# A nanobody against a CARD domain-containing protein

A lone tyrosine, offering both an aromatic ring and a hydroxyl, stood out in this largely helical site on a CARD domain-containing protein from Saganbacteria.

Target sequence: MADNDAIIKLQEDIKRFLEVYQVLSPEGKAQFEAQMAGAIKDRDEKTKKLYQALLQAAKDGREIEEAIEEMKKASSS

Starting nanobody: DVQLVESGGGLVQPGGSLRLSCAASGRTSSIYVMGWFRQAPGKAREFVVAIRRDYIEYDAVSLEGRFTISRDNAKNTVYLQINSLRPEDTAVYYCASALFAFSGLTDSKNMYLYWGQGTLVTVSS

A model of the two together, with the target as the first chain:
């Protein structure tokens, strides 16, 4: 399936991921990051890059549109 | 930290039903997904079903709708209703929790940070 189609179907989940990250304590952010790392560790590099870009967007406080752009760029490599 | 305790397992006959419970305690405000996994003897732990805190239930498609998850937020407890039990449903059932949900990742055991000790379900004549 096309990777861009997967990102579009994930838009609501991406929005919640960004929102949840912003309201977490430092301890909660560490747990959130550990959860993401565990969920992607056995995935291919394209998937890892996709969700690593999402995590970086959350850490940078990006809005959903910019986060999706960065995810598309990272997963296209 | 979050603690999860499963209960309700036991011995049942084929065609029977059973309801499992998973009570969460501790820092329960950090829970956004609760899910059920199971592990039969000699097999890998497999995803059964999950429910999000806010909306959208996740179901394991391979289980033909025999498993239903429900939630009691006041008790921080989720339930797994198992109907039309078959011998291949024999397994230790584990409750797990996660901070976020992505469809396509919620079936990965690695997404879940907190796990219960498990409750044994045996389906036998």
């Amino acid at each position: 399936m096309a990777d861009n189609d997967a990102i579009i179907k994930l838009q609501e989940d991406i929005k919640r991921f960004l929102e949840v990250y912003q309201v977490l304590s430092p301890e909660g952010k560490a747990q959130f990051e550990a959860q993401m790392a565990g969920a992607i560790k056995d995935r291919d590099e394209k998937t890892k890059k996709l969700y690593q870009a999402l995590l970086q967007a959350a850490k940078d406080g990006r809005e959903i549109e910019e986060a999706i752009e960065e995810m598309k760029k990272a997963s296209s490599s | 930290d979050v603690q999860l305790v499963e209960s309700g397992g036991g011995l049942v006959q084929p065609g029977g039903s059973l309801r499992l419970s998973c009570a969460a305690s501790g820092r329960t405000s950090s829970i956004y997904v609760m899910g059920w996994f199971r592990q039969a003897p000699g097999k890998a732990r497999e995803f059964v079903v999950a429910i999000r805190r806010d909306y959208i239930e996740y179901d394991a498609v391979s289980l033909e709708g025999r498993f239903t998850i429900s939630r009691d937020n006041a008790k921080n407890t989720v339930y797994l209703q198992i109907n039309s039990l078959r011998p291949e449903d024999t397994a230790v059932y584990y409750c797990a929790s996660a901070l976020f949900a992505f469809s396509g990742l919620t079936d990965s055991k690695n997404m879940y940070l907190y796990w219960g000790q498990g409750t044994l379900v045996t389906v036998s004549s």

Every structure and binding outcome here was computed, with no affinity measurement behind it. Numbering is sequential along each chain, not an antibody scheme.

Initially, the binder's CDR3 loop laid F100 and F102 against hydrophobic target residues, including F17 and M36, while binder R52 in CDR2 formed a salt bridge with target D13. Mutations were always in the binder, and each mutant was compared with the reference, the best design up to that point.

## 1. S103P

The S103P mutant's affinity was estimated to be higher than the starting design's. In CDR3, serine's backbone hydrogen bond to target D13 gave way to proline packing against target L10, and binder L105 reached target I40. Proline may have stiffened the loop while supplying a nonpolar surface. This became the reference.

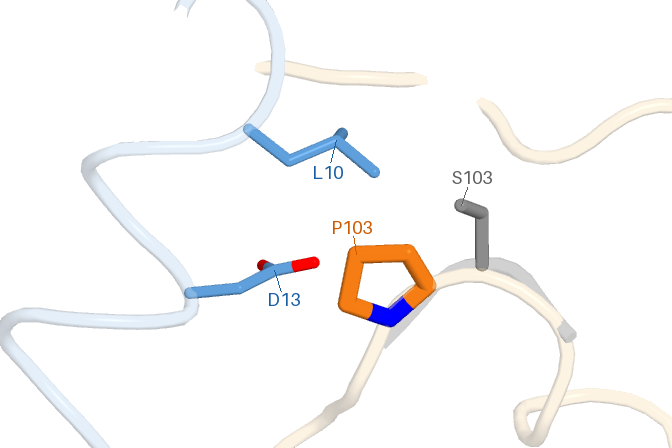
S103P near target L10 and D13, with the old side chain gray, the new one orange and target residues blue. Here and below, any dashes link polar atoms that lie close in one sampled model; the text counts only contacts that most of the models share.

## 2. Y112N and L113I

Under Y112N and L113I, predicted affinity fell sharply. Both original CDR3 residues had only grazed target Q35, yet the mutant could not be placed reliably. Such marginal contacts did not explain the loss.

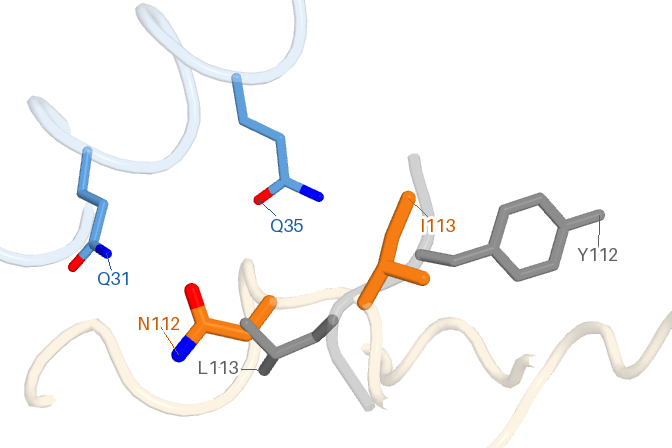
Y112N and L113I, overlaid on the earlier pose near target Q31 and Q35.

## 3. S29R, Y32W and G104R

With S29R, Y32W and G104R, modelled binding was weaker. In CDR1, S29 had brushed target R16, while Y32 had packed against it and hydrogen-bonded to target D13; neither replacement held a steady contact. The pose shifted, and CDR3 position 104 traded its backbone bond to target R43 for packing on target L10. Losing the tyrosine hydroxyl was one possible cause.

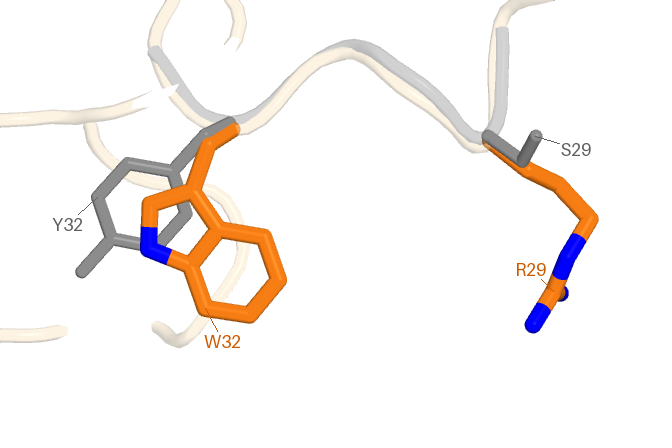
S29R and Y32W, with the old binder overlaid on the new pose.

## 4. F102W

The predicted effect of F102W was a decrease in binding. Phenylalanine had touched target M36, L50, Y51 and L54. Tryptophan reached target F17 but lost both leucines, and binder G104 lost its bond to target R43. The larger ring probably fitted this hydrophobic pocket poorly.

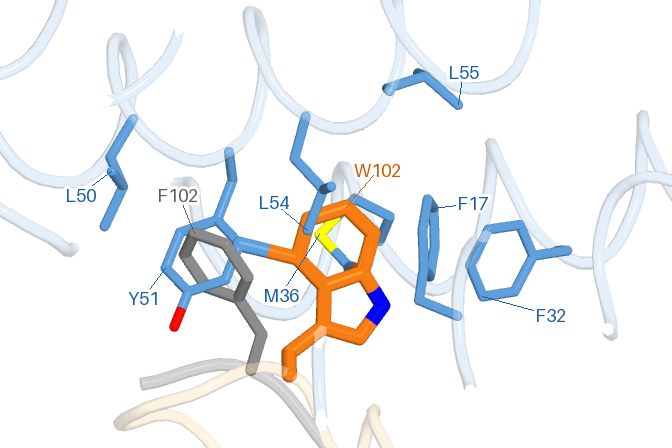
F102W among target F17, M36, L50, Y51 and L54.

## 5. F102L

According to the model, F102L increased binding. Leucine gave up target L50 but reached F17 while keeping M36, Y51 and L54. Binder P103 gained a backbone hydrogen bond to target Y51, and binder L105 packed against that tyrosine, although the bond from binder G104 to target R43 disappeared. A smaller, flexible side chain apparently let the loop settle better. F102L joined the reference.

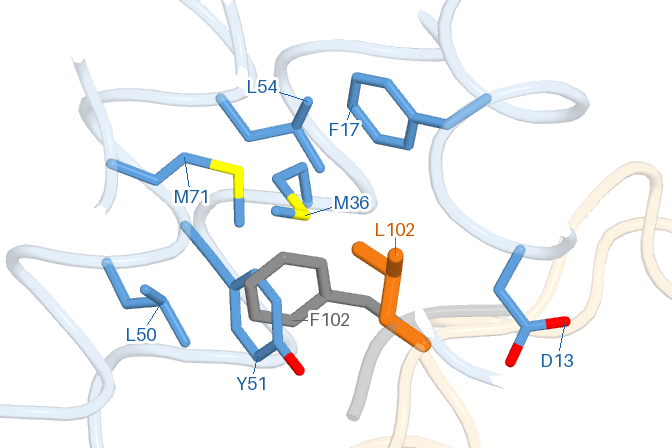
F102L among target F17, M36, L50, Y51 and L54.

## 6. S108P

The S108P mutant's estimated affinity was below that of the reference. This CDR3 serine had rested against target A39, whereas proline made no lasting contact. Despite new packing elsewhere, a constrained backbone seemed ill suited here.

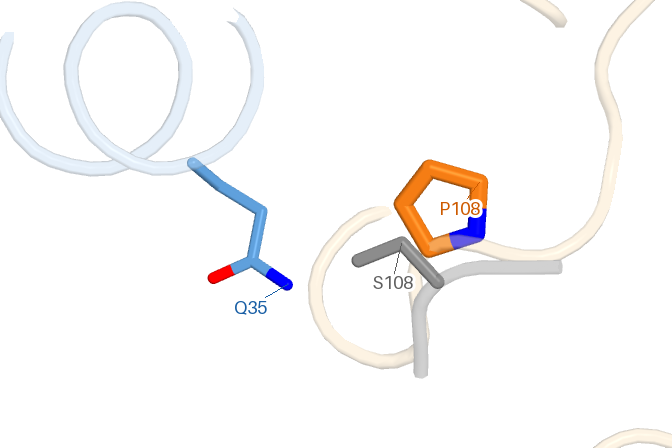
S108P near target Q35, with the old binder overlaid on the new pose.

## 7. L102I and D107Y

L102I with D107Y drove predicted affinity far down. Isoleucine, which branches closer to the backbone, kept target M36 and Y51 but missed F17 and L54. Further along CDR3, tyrosine removed the charge behind D107's salt bridge with target R43. Either loss could have mattered.

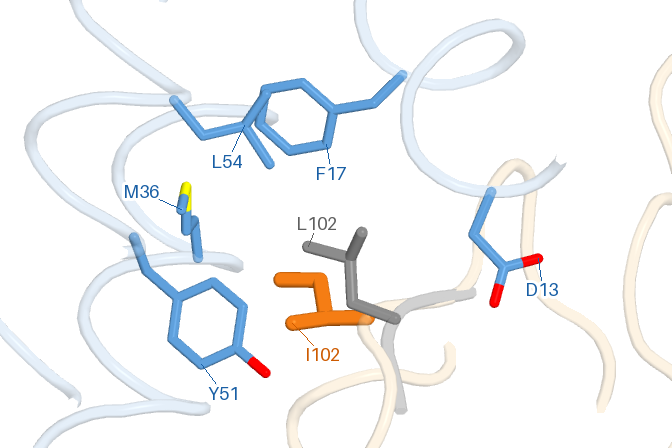
L102I near target F17, M36, Y51 and L54.

## 8. R52L, Y55N and S108L

In the R52L, Y55N and S108L mutant, computed binding was much weaker, and no dependable pose emerged. Previously, R52 had paired with target D13, its CDR2 neighbour Y55 had skimmed target E12, and S108 had touched target A39. Leucine could not replace the salt bridge, a plausible but unisolated cause.

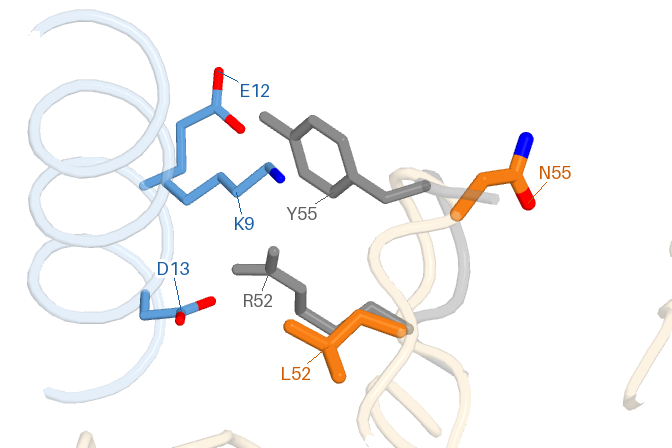
R52L and Y55N, overlaid on the earlier pose near target K9, E12 and D13.

## 9. S29T, F100L and Y112S

For S29T, F100L and Y112S, the prediction was a large decrease in binding. The model found no convincing placement. S29 and Y112 had been peripheral, but F100 had packed against target F17 and F32, so losing its aromatic ring was a reasonable suspect.

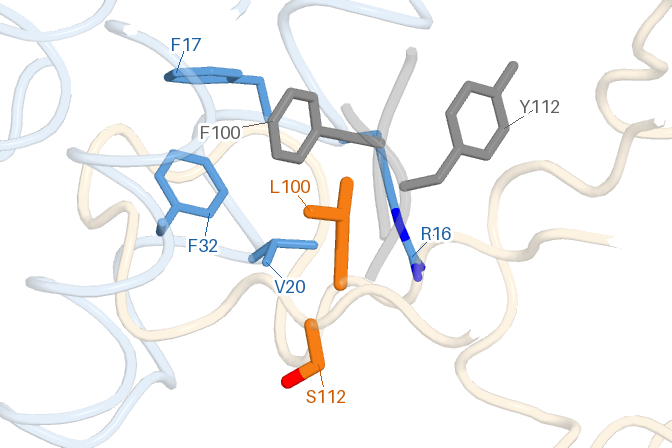
F100L and Y112S, overlaid on the earlier pose near target F17, V20 and F32.

## 10. Y32W, L102G and P103F

The model indicated that Y32W, L102G and P103F together reduced binding. Tryptophan kept target R16 but lost the hydrogen bond to D13. Glycine vacated the pocket, and the new F103 reached in to target F17 and L54, among others, while losing the backbone bond to Y51. The ring may have partly compensated for the missing leucine.

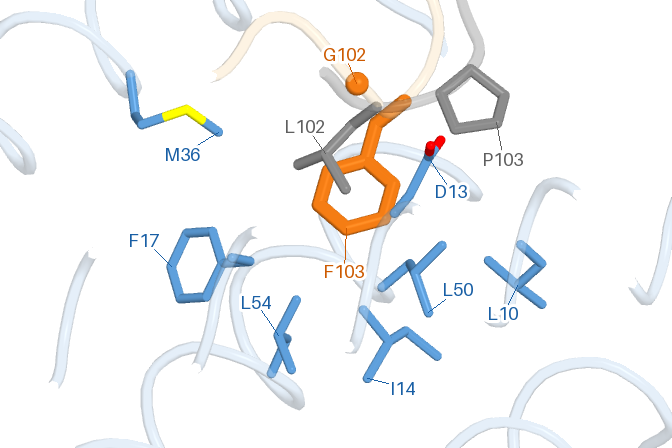
L102G and P103F near target L10, D13, F17 and L54.

## 11. P103S

The P103S reversion had a lower estimated affinity than the reference. Serine preserved the backbone bond to target Y51 but lost the packing on target L10. As in mutant 1, proline's advantage seemed to lie in its rigid, nonpolar ring.

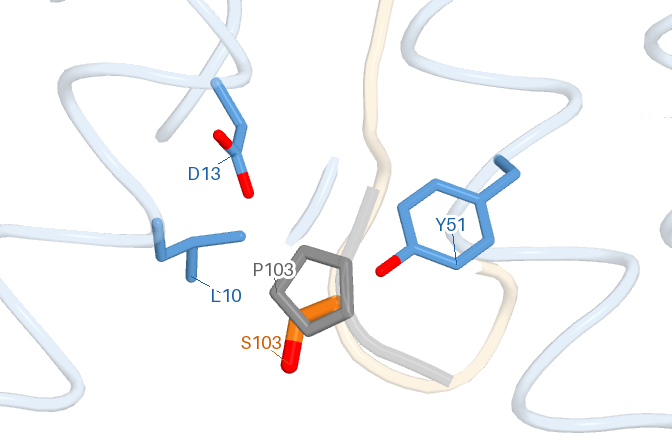
P103S near target L10, D13 and Y51.

## 12. I56T and N110D

Under I56T and N110D, predicted affinity rose. CDR2 position 56 had no steady contact before or after. In CDR3, aspartate stayed against target G38 but lost asparagine's hydrogen bond to that residue and its packing on A39. Elsewhere, binder D59 gained a salt bridge with target K9. The mutated residues' own contacts did not explain the gain, and both were carried forward.

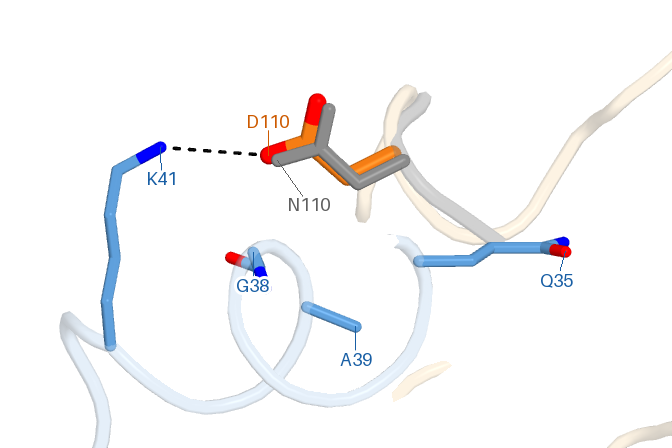
N110D near target Q35, G38, A39 and K41.

## 13. Y55E, L105A and Y112H

With Y55E, L105A and Y112H, modelled binding was far weaker and the pose uncertain. L105 had covered target M36, A39, I40, R43 and Y51, a span too wide for alanine. Y55 had packed on target E12, which glutamate might repel. Y112 had barely met the target, though each mutant that changed it lost a reliable pose, so a structural role remained possible.

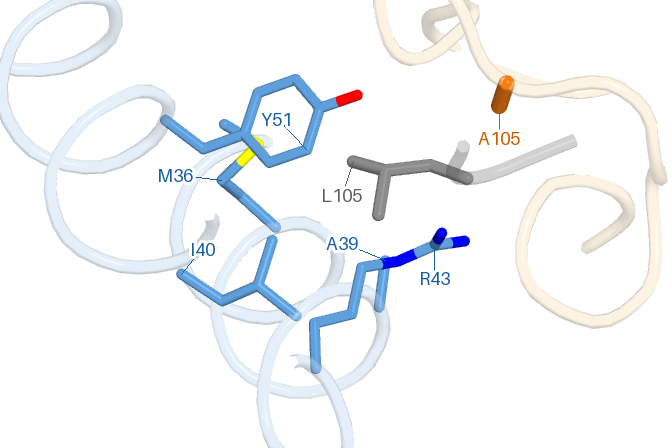
L105A near target M36, A39, I40, R43 and Y51.

## 14. S29W, L99D and L102V

The predicted result of S29W, L99D and L102V was a steep decrease in binding. W29 made no steady contact. In CDR3, D99 kept the backbone bond to target R16 but lost leucine's packing on V20. Valine, like isoleucine, missed target F17 and L54, suggesting that early branching limited reach into the pocket.

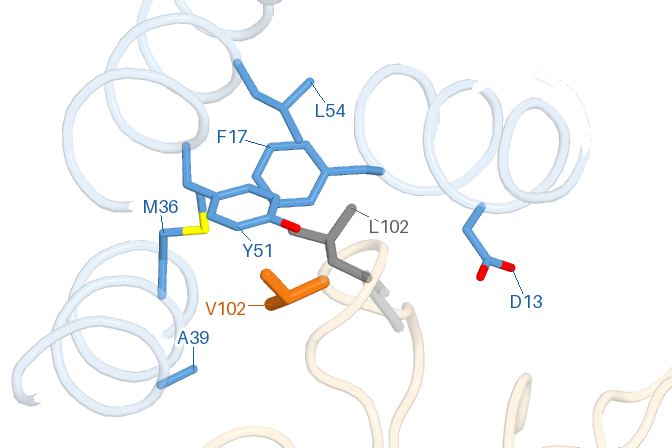
L102V near target F17, M36, Y51 and L54.

## 15. D110L

According to the model, D110L greatly decreased binding. Leucine still touched target G38, but binder L99 lost target V20 and binder L102 lost target L54. Position 110 apparently favored a small polar residue, perhaps because it helped to position the rest of the loop.

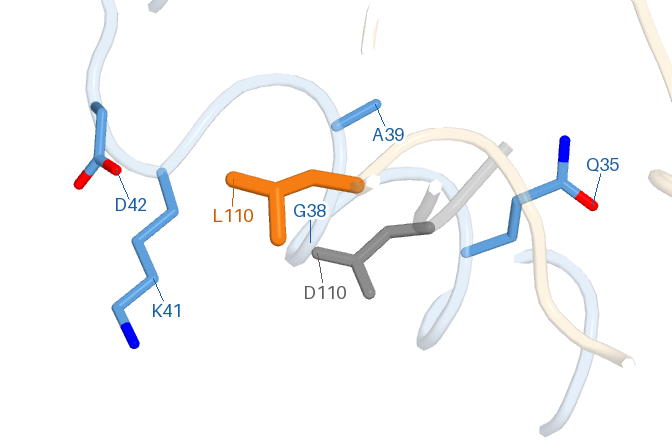
D110L near target Q35, G38, A39 and K41.

## 16. F100W, L102F and D107Y

The F100W, L102F and D107Y mutant's estimated affinity was far below the reference's. The pose shifted: W100 lost target F17 and M36, F102 lost target L54, and Y107 offered target R43 a hydrogen bond in place of a salt bridge. The enlarged side chains may have crowded the hydrophobic patch.

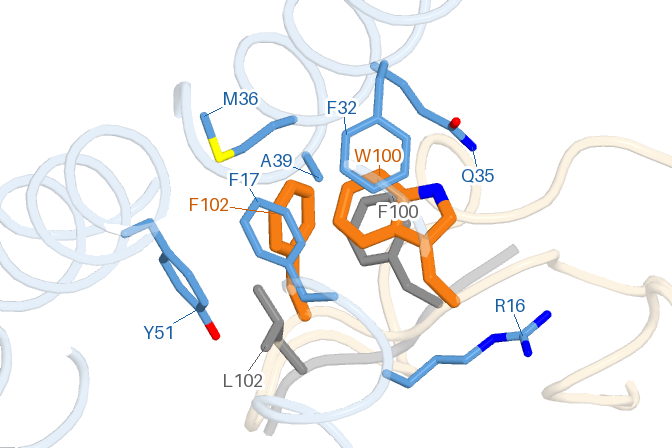
F100W and L102F near target F17, F32, M36 and Y51.

## 17. V33L, Y55G and L113N

Under V33L, Y55G and L113N, predicted affinity climbed. CDR1 position 33 remained without steady contact. Glycine gave up the packing on target E12, and binder R52 gained a salt bridge there, perhaps using the freed space. N113 turned a glancing contact with target Q35 into a hydrogen bond. All were kept, though none could be credited alone.

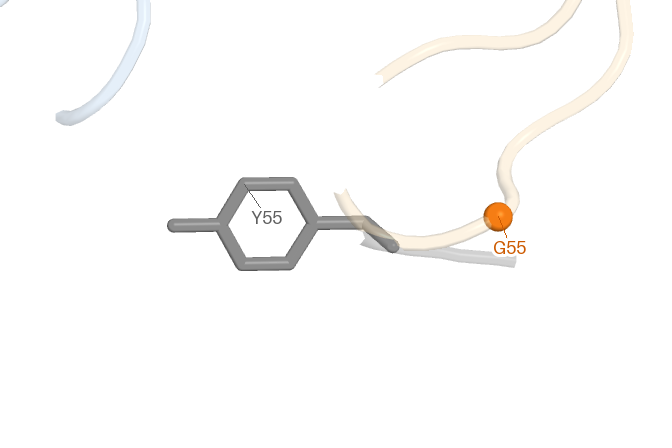
Y55G, with the old binder overlaid on the new pose.

## What the predictions favor

Mutant 17 was the best design overall, combining V33L, Y55G, I56T, F102L, S103P, N110D and L113N. Its predicted binding far exceeded the starting design's, and its interface was modelled with confidence.

Final sequence: DVQLVESGGGLVQPGGSLRLSCAASGRTSSIYLMGWFRQAPGKAREFVVAIRRDGTEYDAVSLEGRFTISRDNAKNTVYLQINSLRPEDTAVYYCASALFALPGLTDSKDMYNYWGQGTLVTVSS

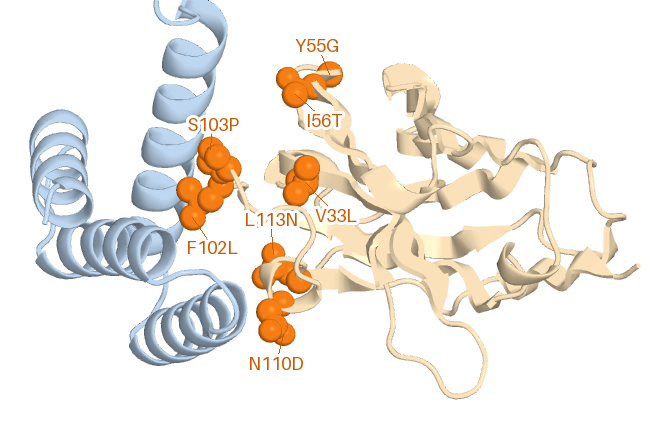
The final complex, with the target pale blue, the binder pale orange and side chains changed from the start as orange spheres.

The predictions favored a hydrophobic CDR3 core of well-matched size. Single mutations supported leucine at binder position 102, spanning target F17, M36, Y51 and L54, and proline at 103, against target L10. Less directly, the results supported keeping binder F100 against target F17 and F32, and binder L105 against target I40 and Y51.

Around that core, the favored binder residues were polar: Y32 for target D13, R52 for target E12 and D13, D107 for target R43, D110 beside target G38 and N113 for target Q35.

The clearest things to avoid were tryptophan at 102, proline at 108 and leucine at 110. Isoleucine or valine at 102, removal of the salt bridges at 52 or 107, and replacement of Y112 also accompanied large predicted losses, though only alongside other mutations.